The binder covered a patch of a Methylobacteriaceae DUF6883 domain-containing protein where an N-terminal strand lay between a helix and a second strand with its adjoining loop. Nothing was measured: all structures and outcomes here were computed predictions.

Target: MSLDDQPTSWLIDQDKITKYLLNLTHRSGGPKPRFFLAFGFAIERPQILAHALASHPILNPPGRERTMPLGYPRLVFEGPLETPDGRAPQIRTVWQCEHPTEARFLTAVPLTR

Starting nanobody: QVQLQESGGGLVQPGGSLRLSCAASGFFSIGGPMSWVRQAPGEGREWVSGIIGARNRKDYADSVKGRFTIARDNVKNTLYLLMDSLKSDDTAVYYCAKGFRFGNIKFEGAFDSWGQGTQVTVSS

Computed backbone of the complex, before any changes:
Amino acid sequence: MSLDDQPTSWLIDQDKITKYLLNLTHRSGGPKPRFFLAFGFAIERPQILAHALASHPILNPPGRERTMPLGYPRLVFEGPLETPDGRAPQIRTVWQCEHPTEARFLTAVPLTR
Amino acid sequence: QVQLQESGGGLVQPGGSLRLSCAASGFFSIGGPMSWVRQAPGEGREWVSGIIGARNRKDYADSVKGRFTIARDNVKNTLYLLMDSLKSDDTAVYYCAKGFRFGNIKFEGAFDSWGQGTQVTVSS
Repeated sequence: MSLDDQPTSWLIDQDKITKYLLNLTHRSGGPKPRFFLAFGFAIERPQILAHALASHPILNPPGRERTMPLGYPRLVFEGPLETPDGRAPQIRTVWQCEHPTEARFLTAVPLTR
Repeated sequence: QVQLQESGGGLVQPGGSLRLSCAASGFFSIGGPMSWVRQAPGEGREWVSGIIGARNRKDYADSVKGRFTIARDNVKNTLYLLMDSLKSDDTAVYYCAKGFRFGNIKFEGAFDSWGQGTQVTVSS
């Protein structure tokens, strides 16, 4: 654990994938499920989107830290997301640093469309 | 909710081999620390091996170095322990644990999720 402020672990709760990002019936999800499905992700294989999102900070360093006055710090990464169809759209991923070495996924935002 | 389920234990003769698996559910992770911990009858828990980081940094207790191999498959969310050259001293219940540290880290407080264990018995 010799890396300075960068987490070595990127954790995603399963519900973020199955109940939010790939859930077309989620009232608060907006356009996100249609976006991810259009690039080849599927609810039947949620681990594929999860792996792509957890890889995103690793493939798009160094990220940007946001100080949160009343909460844990956040890390923000922007860059291409690896997708099953290969188009690799630009996205932002946001992570919460609740532990010095592990960041928890908060959300992903398409950056252009 | 994090859930860990071990499998692959059994009865083997000394010198034999076993492969343990730990299926994780409720979360996905790249680089998260994971460990195997064992407990023999009437003994305290003994950390056996751990793996951490996207490049799978591995570490082993001296008692198992050269005989055991830890590995994981991030896509299947599964942790493995390949045990070769088993000895009677390896008889224990083997637990999979989700931890944030390994190596020189003390056991208590280092792990936040545990499986129910799988029995390994090496008959002499």

Numbering is sequential along each chain, and residues are the binder's unless marked as the target's. Initially, G26, F28 and I30 in CDR1 made backbone hydrogen bonds with target Q14, I12 and W10, respectively, while K98 in CDR3 formed a salt bridge with target E102.

The first variant was F28W+I30A+G31Q. F28 had rested against target Q14, I17, P46, Q47 and A50, I30 against target H51, A54, S55 and I58, and G31 had grazed target T8 and S9. The prediction, in summary: a setback. The binder could not be placed reliably, leaving the cause open, though two well-packed side chains had been resized at once.

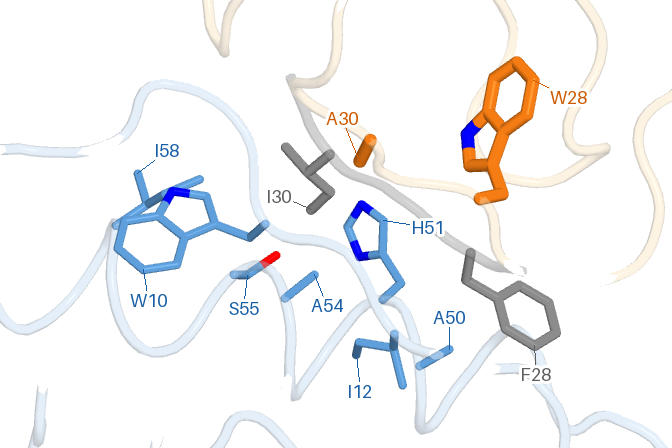
F28W+I30A overlaid on the earlier pose, with old side chains gray, new ones orange and target residues, including I12, A50 and I58, blue. Only one of the repeated predictions is pictured each time, with dashes for its possible hydrogen bonds; the text follows the consensus of the predictions, so the two can differ.

S29V+I30V+G99F changed I30, its neighbor S29, which brushed target residues 9–11, and G99, which had no lasting contact. In the modelled complex, this variant was strongly affinity-reducing. No dependable binding geometry emerged to show which edit was responsible.

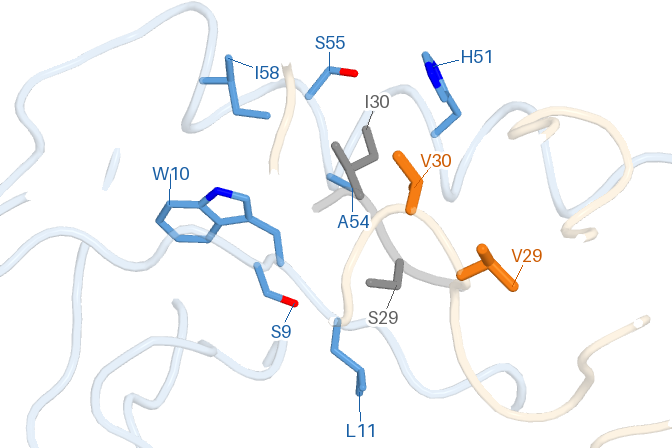
S29V+I30V overlaid on the earlier pose, near target W10, L11 and I58.

F102G+G103Y altered two CDR3 residues that made no persistent contact. Built into the working design, it tightened predicted binding and was kept. G102 only grazed target T101 and Y103 found no steady partner, so their contacts did not explain the gain.

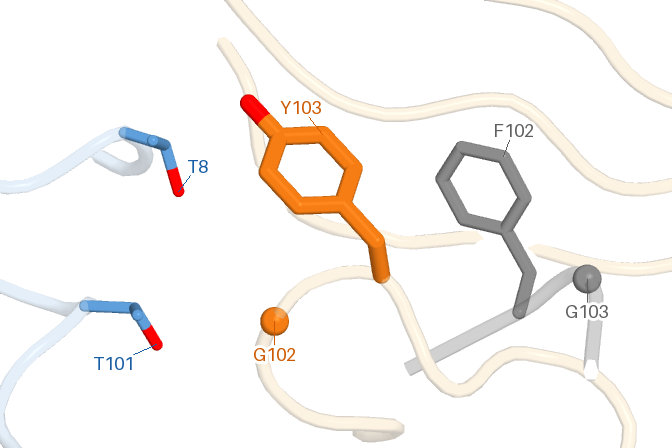
F102G+G103Y near target T8 and T101, with the old binder overlaid on the new pose.

Next came I30V+G32A+R101S. I30 lay against the target helix, while G32 and R101 lightly touched target S9 and T101, respectively. With these swapped in, the nanobody ended up a stronger predicted binder, and all three were retained. V30 kept the backbone bond to target W10 and the packing on target A54 and I58. A32 made a backbone hydrogen bond to target S9, one possible contribution.

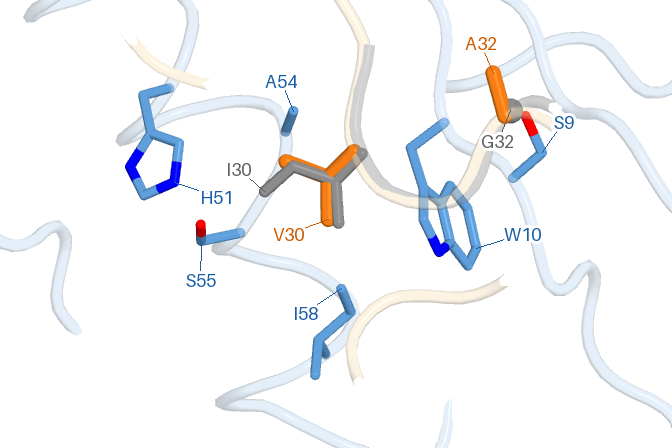
I30V+G32A beside target S9, W10, A54 and I58.

In A54V+F100G+S101G, the main contact residue was F100, which leaned on target H99 and hydrogen-bonded through its backbone to target T101. A54 in CDR2 had skimmed target T8 and I58, and S101 target T101. Expected binding was weaker than the working design's. V54 packed against target I58, but G100 kept only glancing contacts and A32 lost its bond to target S9. Losing the aromatic ring was a plausible cause.

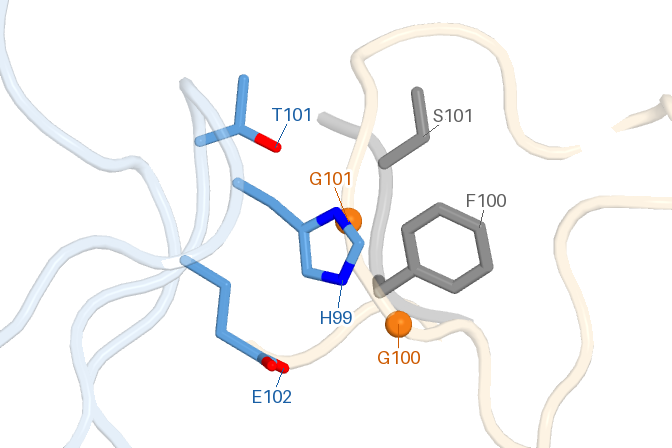
F100G+S101G beside target H99, T101 and E102.

S101G was then tried alone, removing the side chain of a residue that just reached target T101. The predicted result was an improvement, and it was carried forward. G101 touched little, but F100 gained packing and a backbone pairing with target E102, and A54 settled against target I58. Glycine's flexibility probably let its neighbors seat better, outweighing hydrogen bonds lost from A32 and G102.

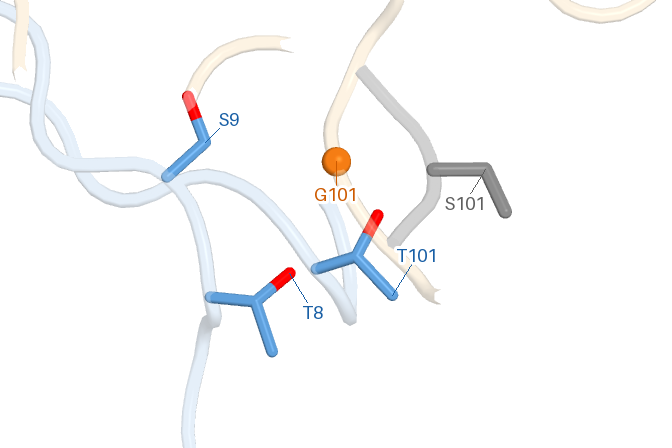
S101G near target T8, S9 and T101, with the old binder overlaid on the new pose.

F28P+G102P+D112S replaced the well-packed F28, along with G102, whose backbone now bonded to target T8, and D112, which sat near the similarly charged target E102. For the complex, this was predicted to be a severely affinity-reducing change. No reliable pose remained. Proline lacks both an aromatic ring and a backbone NH, so it may have undone position 28's packing and its pairing with target I12.

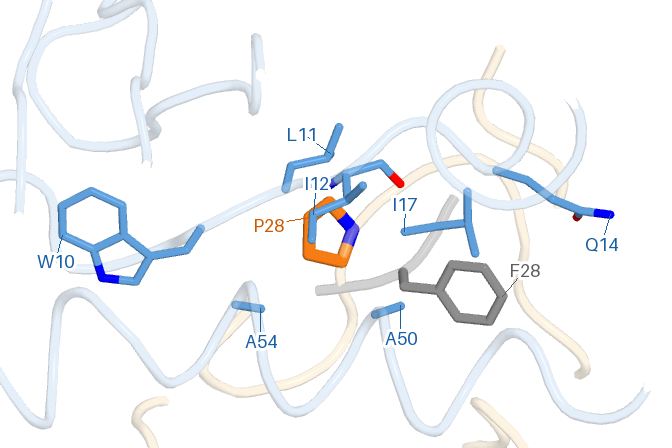
F28P overlaid on the earlier pose, near target I12, Q14, I17 and A50.

D112S by itself removed the negative charge beside target E102. Engineered into the working design, it roughly preserved predicted binding and was not adopted. S112 made no stable contact, and F100 stopped packing against target E102. Any relief of repulsion was apparently small or offset.

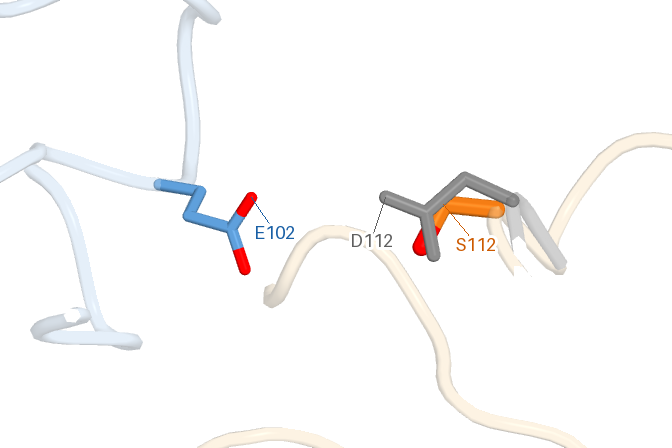
D112S and target E102.

F27S+F28I+Y103F changed three aromatics: F27 on target L11, F28 between the target's strand and helix, and Y103, by now against target T8. The swap left a much weaker predicted binder, with no trustworthy placement. Loss of both CDR1 rings seemed a likelier cause than loss of a hydroxyl, though neither was isolated.

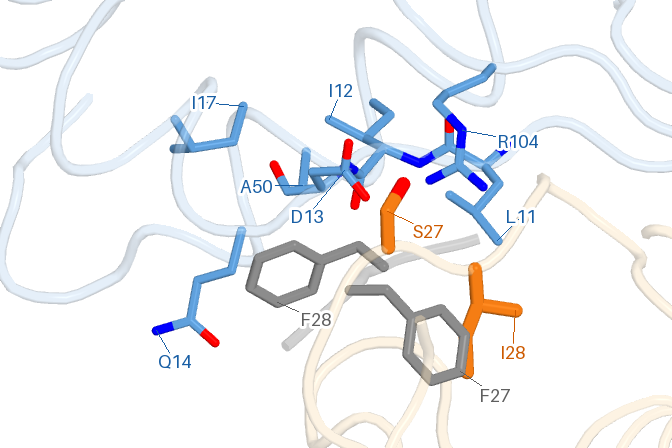
F27S+F28I overlaid on the earlier pose, near target L11, I12 and I17.

A32V+G102A+D112T involved A32's light touch on target S9, G102's bond to target T8 and D112's proximity to target E102. Binding was expected to fall far below the working design's. V32 and A102 made only marginal contacts. G101 gained a bond to target T101, but F100 lost its bonds to target T101 and E102, and Y103 left target T8. The CDR3 loop may have needed glycine at 102 to hold that shape.

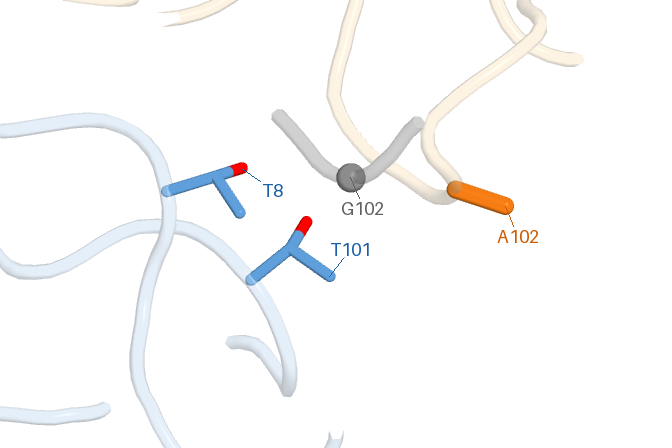
G102A near target T8 and T101.

P33D+A54V changed a proline without steady contact and the alanine resting on target I58. In sum, the prediction was a setback. D33 found no partner, and V54 merely brushed target T8 and I58. A32 regained its bond to target S9, but CDR3 lost bonds to target T8 and E102, suggesting an indirect effect.

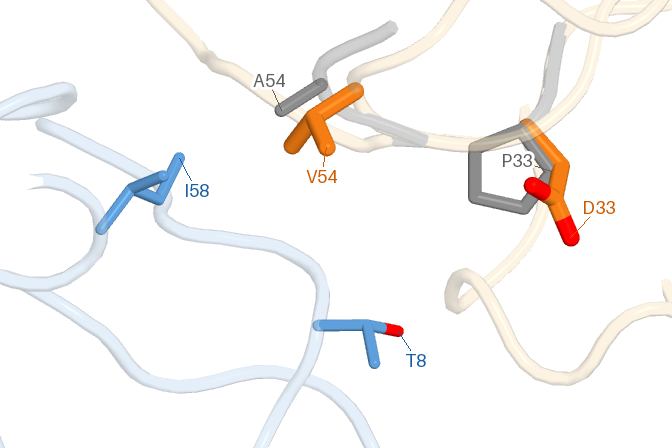
P33D+A54V with target T8 and I58.

P33D alone replaced the same proline, which had no regular target partner. In complex with the target, it was computed to be affinity-reducing. D33 again made no lasting contact, the same hydrogen bonds were gained and lost, and A54 left target I58. Proline's rigidity probably helped position the surrounding loops.

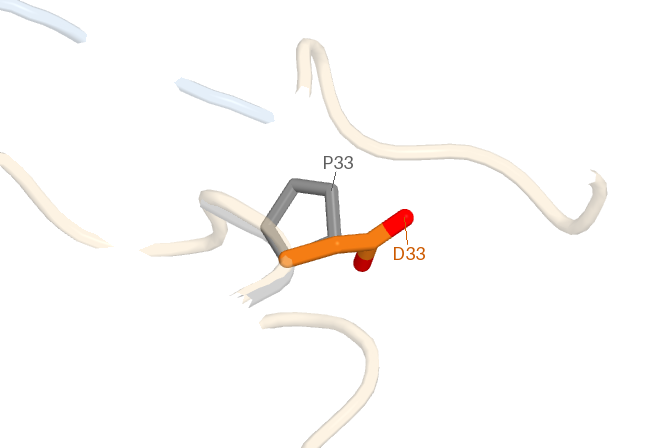
P33D, with no target residue close enough to draw.

A32V+A54V+G99H enlarged three small residues: A32 grazing target S9, A54 against target I58 and G99 grazing target E102. Introduced together, they tightened predicted binding and joined the working design. V32 now packed against target L11, V54 against target A54, and F28 additionally against target I12 and D13, while H99 touched little. V30 moved from target A54 and I58 to target A50, and G31 took over the backbone pairing with target W10. This reseating of CDR1 may explain the gain. Both valines had appeared in losing variants, so context seemed to matter.

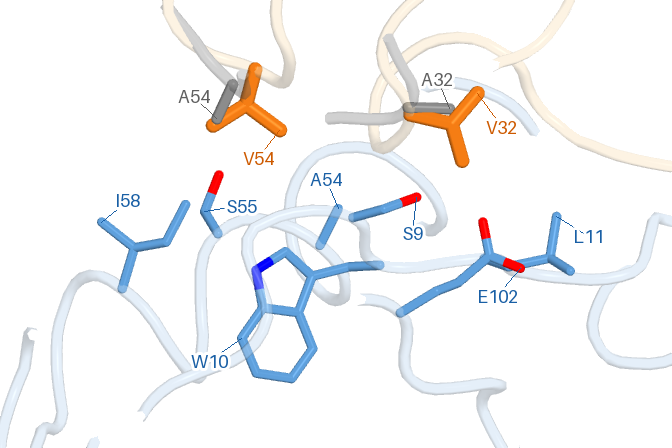
A32V+A54V near target L11, A54 and I58, with the old binder overlaid on the new pose.

V32Y put a large aromatic in place of the valine on target L11. With it swapped in, the design became a far weaker predicted binder. It could no longer be placed with confidence, suggesting that tyrosine was too bulky beside the target strand.

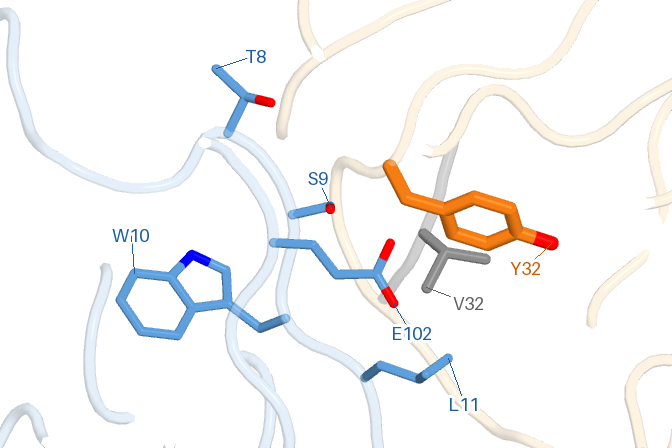
V32Y near target S9, L11 and E102.

G31L+G102S+D112F changed the glycines bonded to target W10 and T8, plus the aspartate near target E102. Expected binding was much weaker than the working design's. L31 packed against target I12, A50, H51 and A54, but the backbone pairing disappeared, and V30 and V54 lost helix contacts. S102 kept its bond, and F112 had no steady partner. Leucine may have wedged its neighbors away.

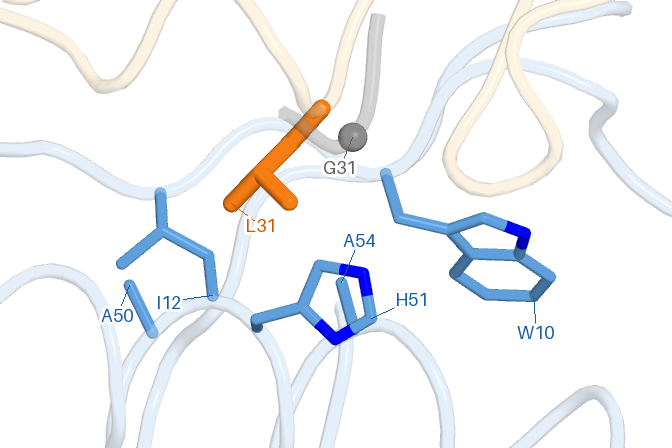
G31L among target W10, I12, A50, H51 and A54.

F27I+V32Y+F100Y altered two residues lying on target L11 and the ring against target H99 and E102. The predicted verdict was a large setback, with no credible pose. V32Y had done similar damage alone, so the other edits could not be judged.

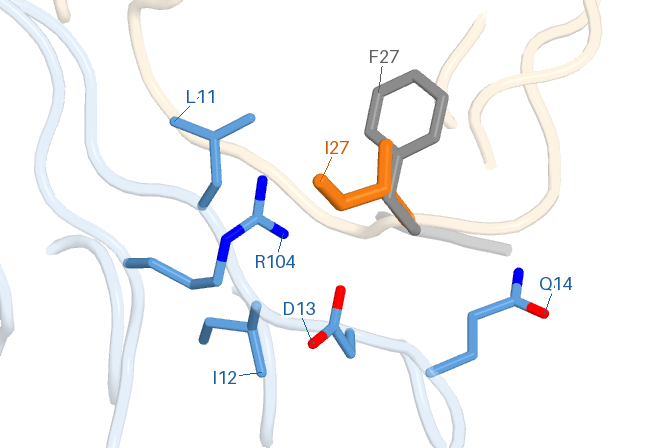
F27I near target L11, D13 and R104.

The best design carried I30V+G32V+A54V+G99H+R101G+F102G+G103Y. Its interface was confidently modelled, and its predicted binding was far better than the starting nanobody's.

Final design: QVQLQESGGGLVQPGGSLRLSCAASGFFSVGVPMSWVRQAPGEGREWVSGIIGVRNRKDYADSVKGRFTIARDNVKNTLYLLMDSLKSDDTAVYYCAKHFGGYNIKFEGAFDSWGQGTQVTVSS

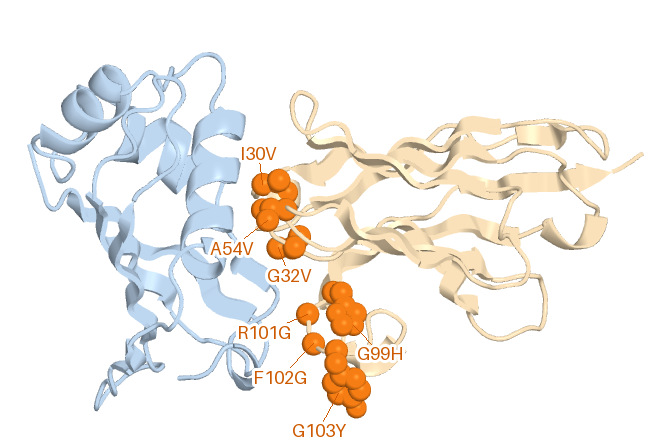
The final complex, with the target pale blue, the binder pale orange and side chains that differ from the start as orange spheres.

The predictions favored a CDR1 that paired its backbone with target Q14, I12 and W10, through G26, F28 and G31. Hydrophobic side chains surrounded those bonds: phenylalanine at 28 between strand and helix, F27 and a compact valine at 32 on target L11, and valines at 30 and 54 on the helix. In CDR3, they favored a positive K98 opposite target E102, an aromatic F100 on target H99, and glycines at 101 and 102, though only G101's benefit was isolated. Removing the charge at 112 brought no clear gain. They argued against tyrosine at 32 and aspartate at 33 and, on the weaker evidence of combined edits, against enlarging G31 or replacing F27, F28 or F100.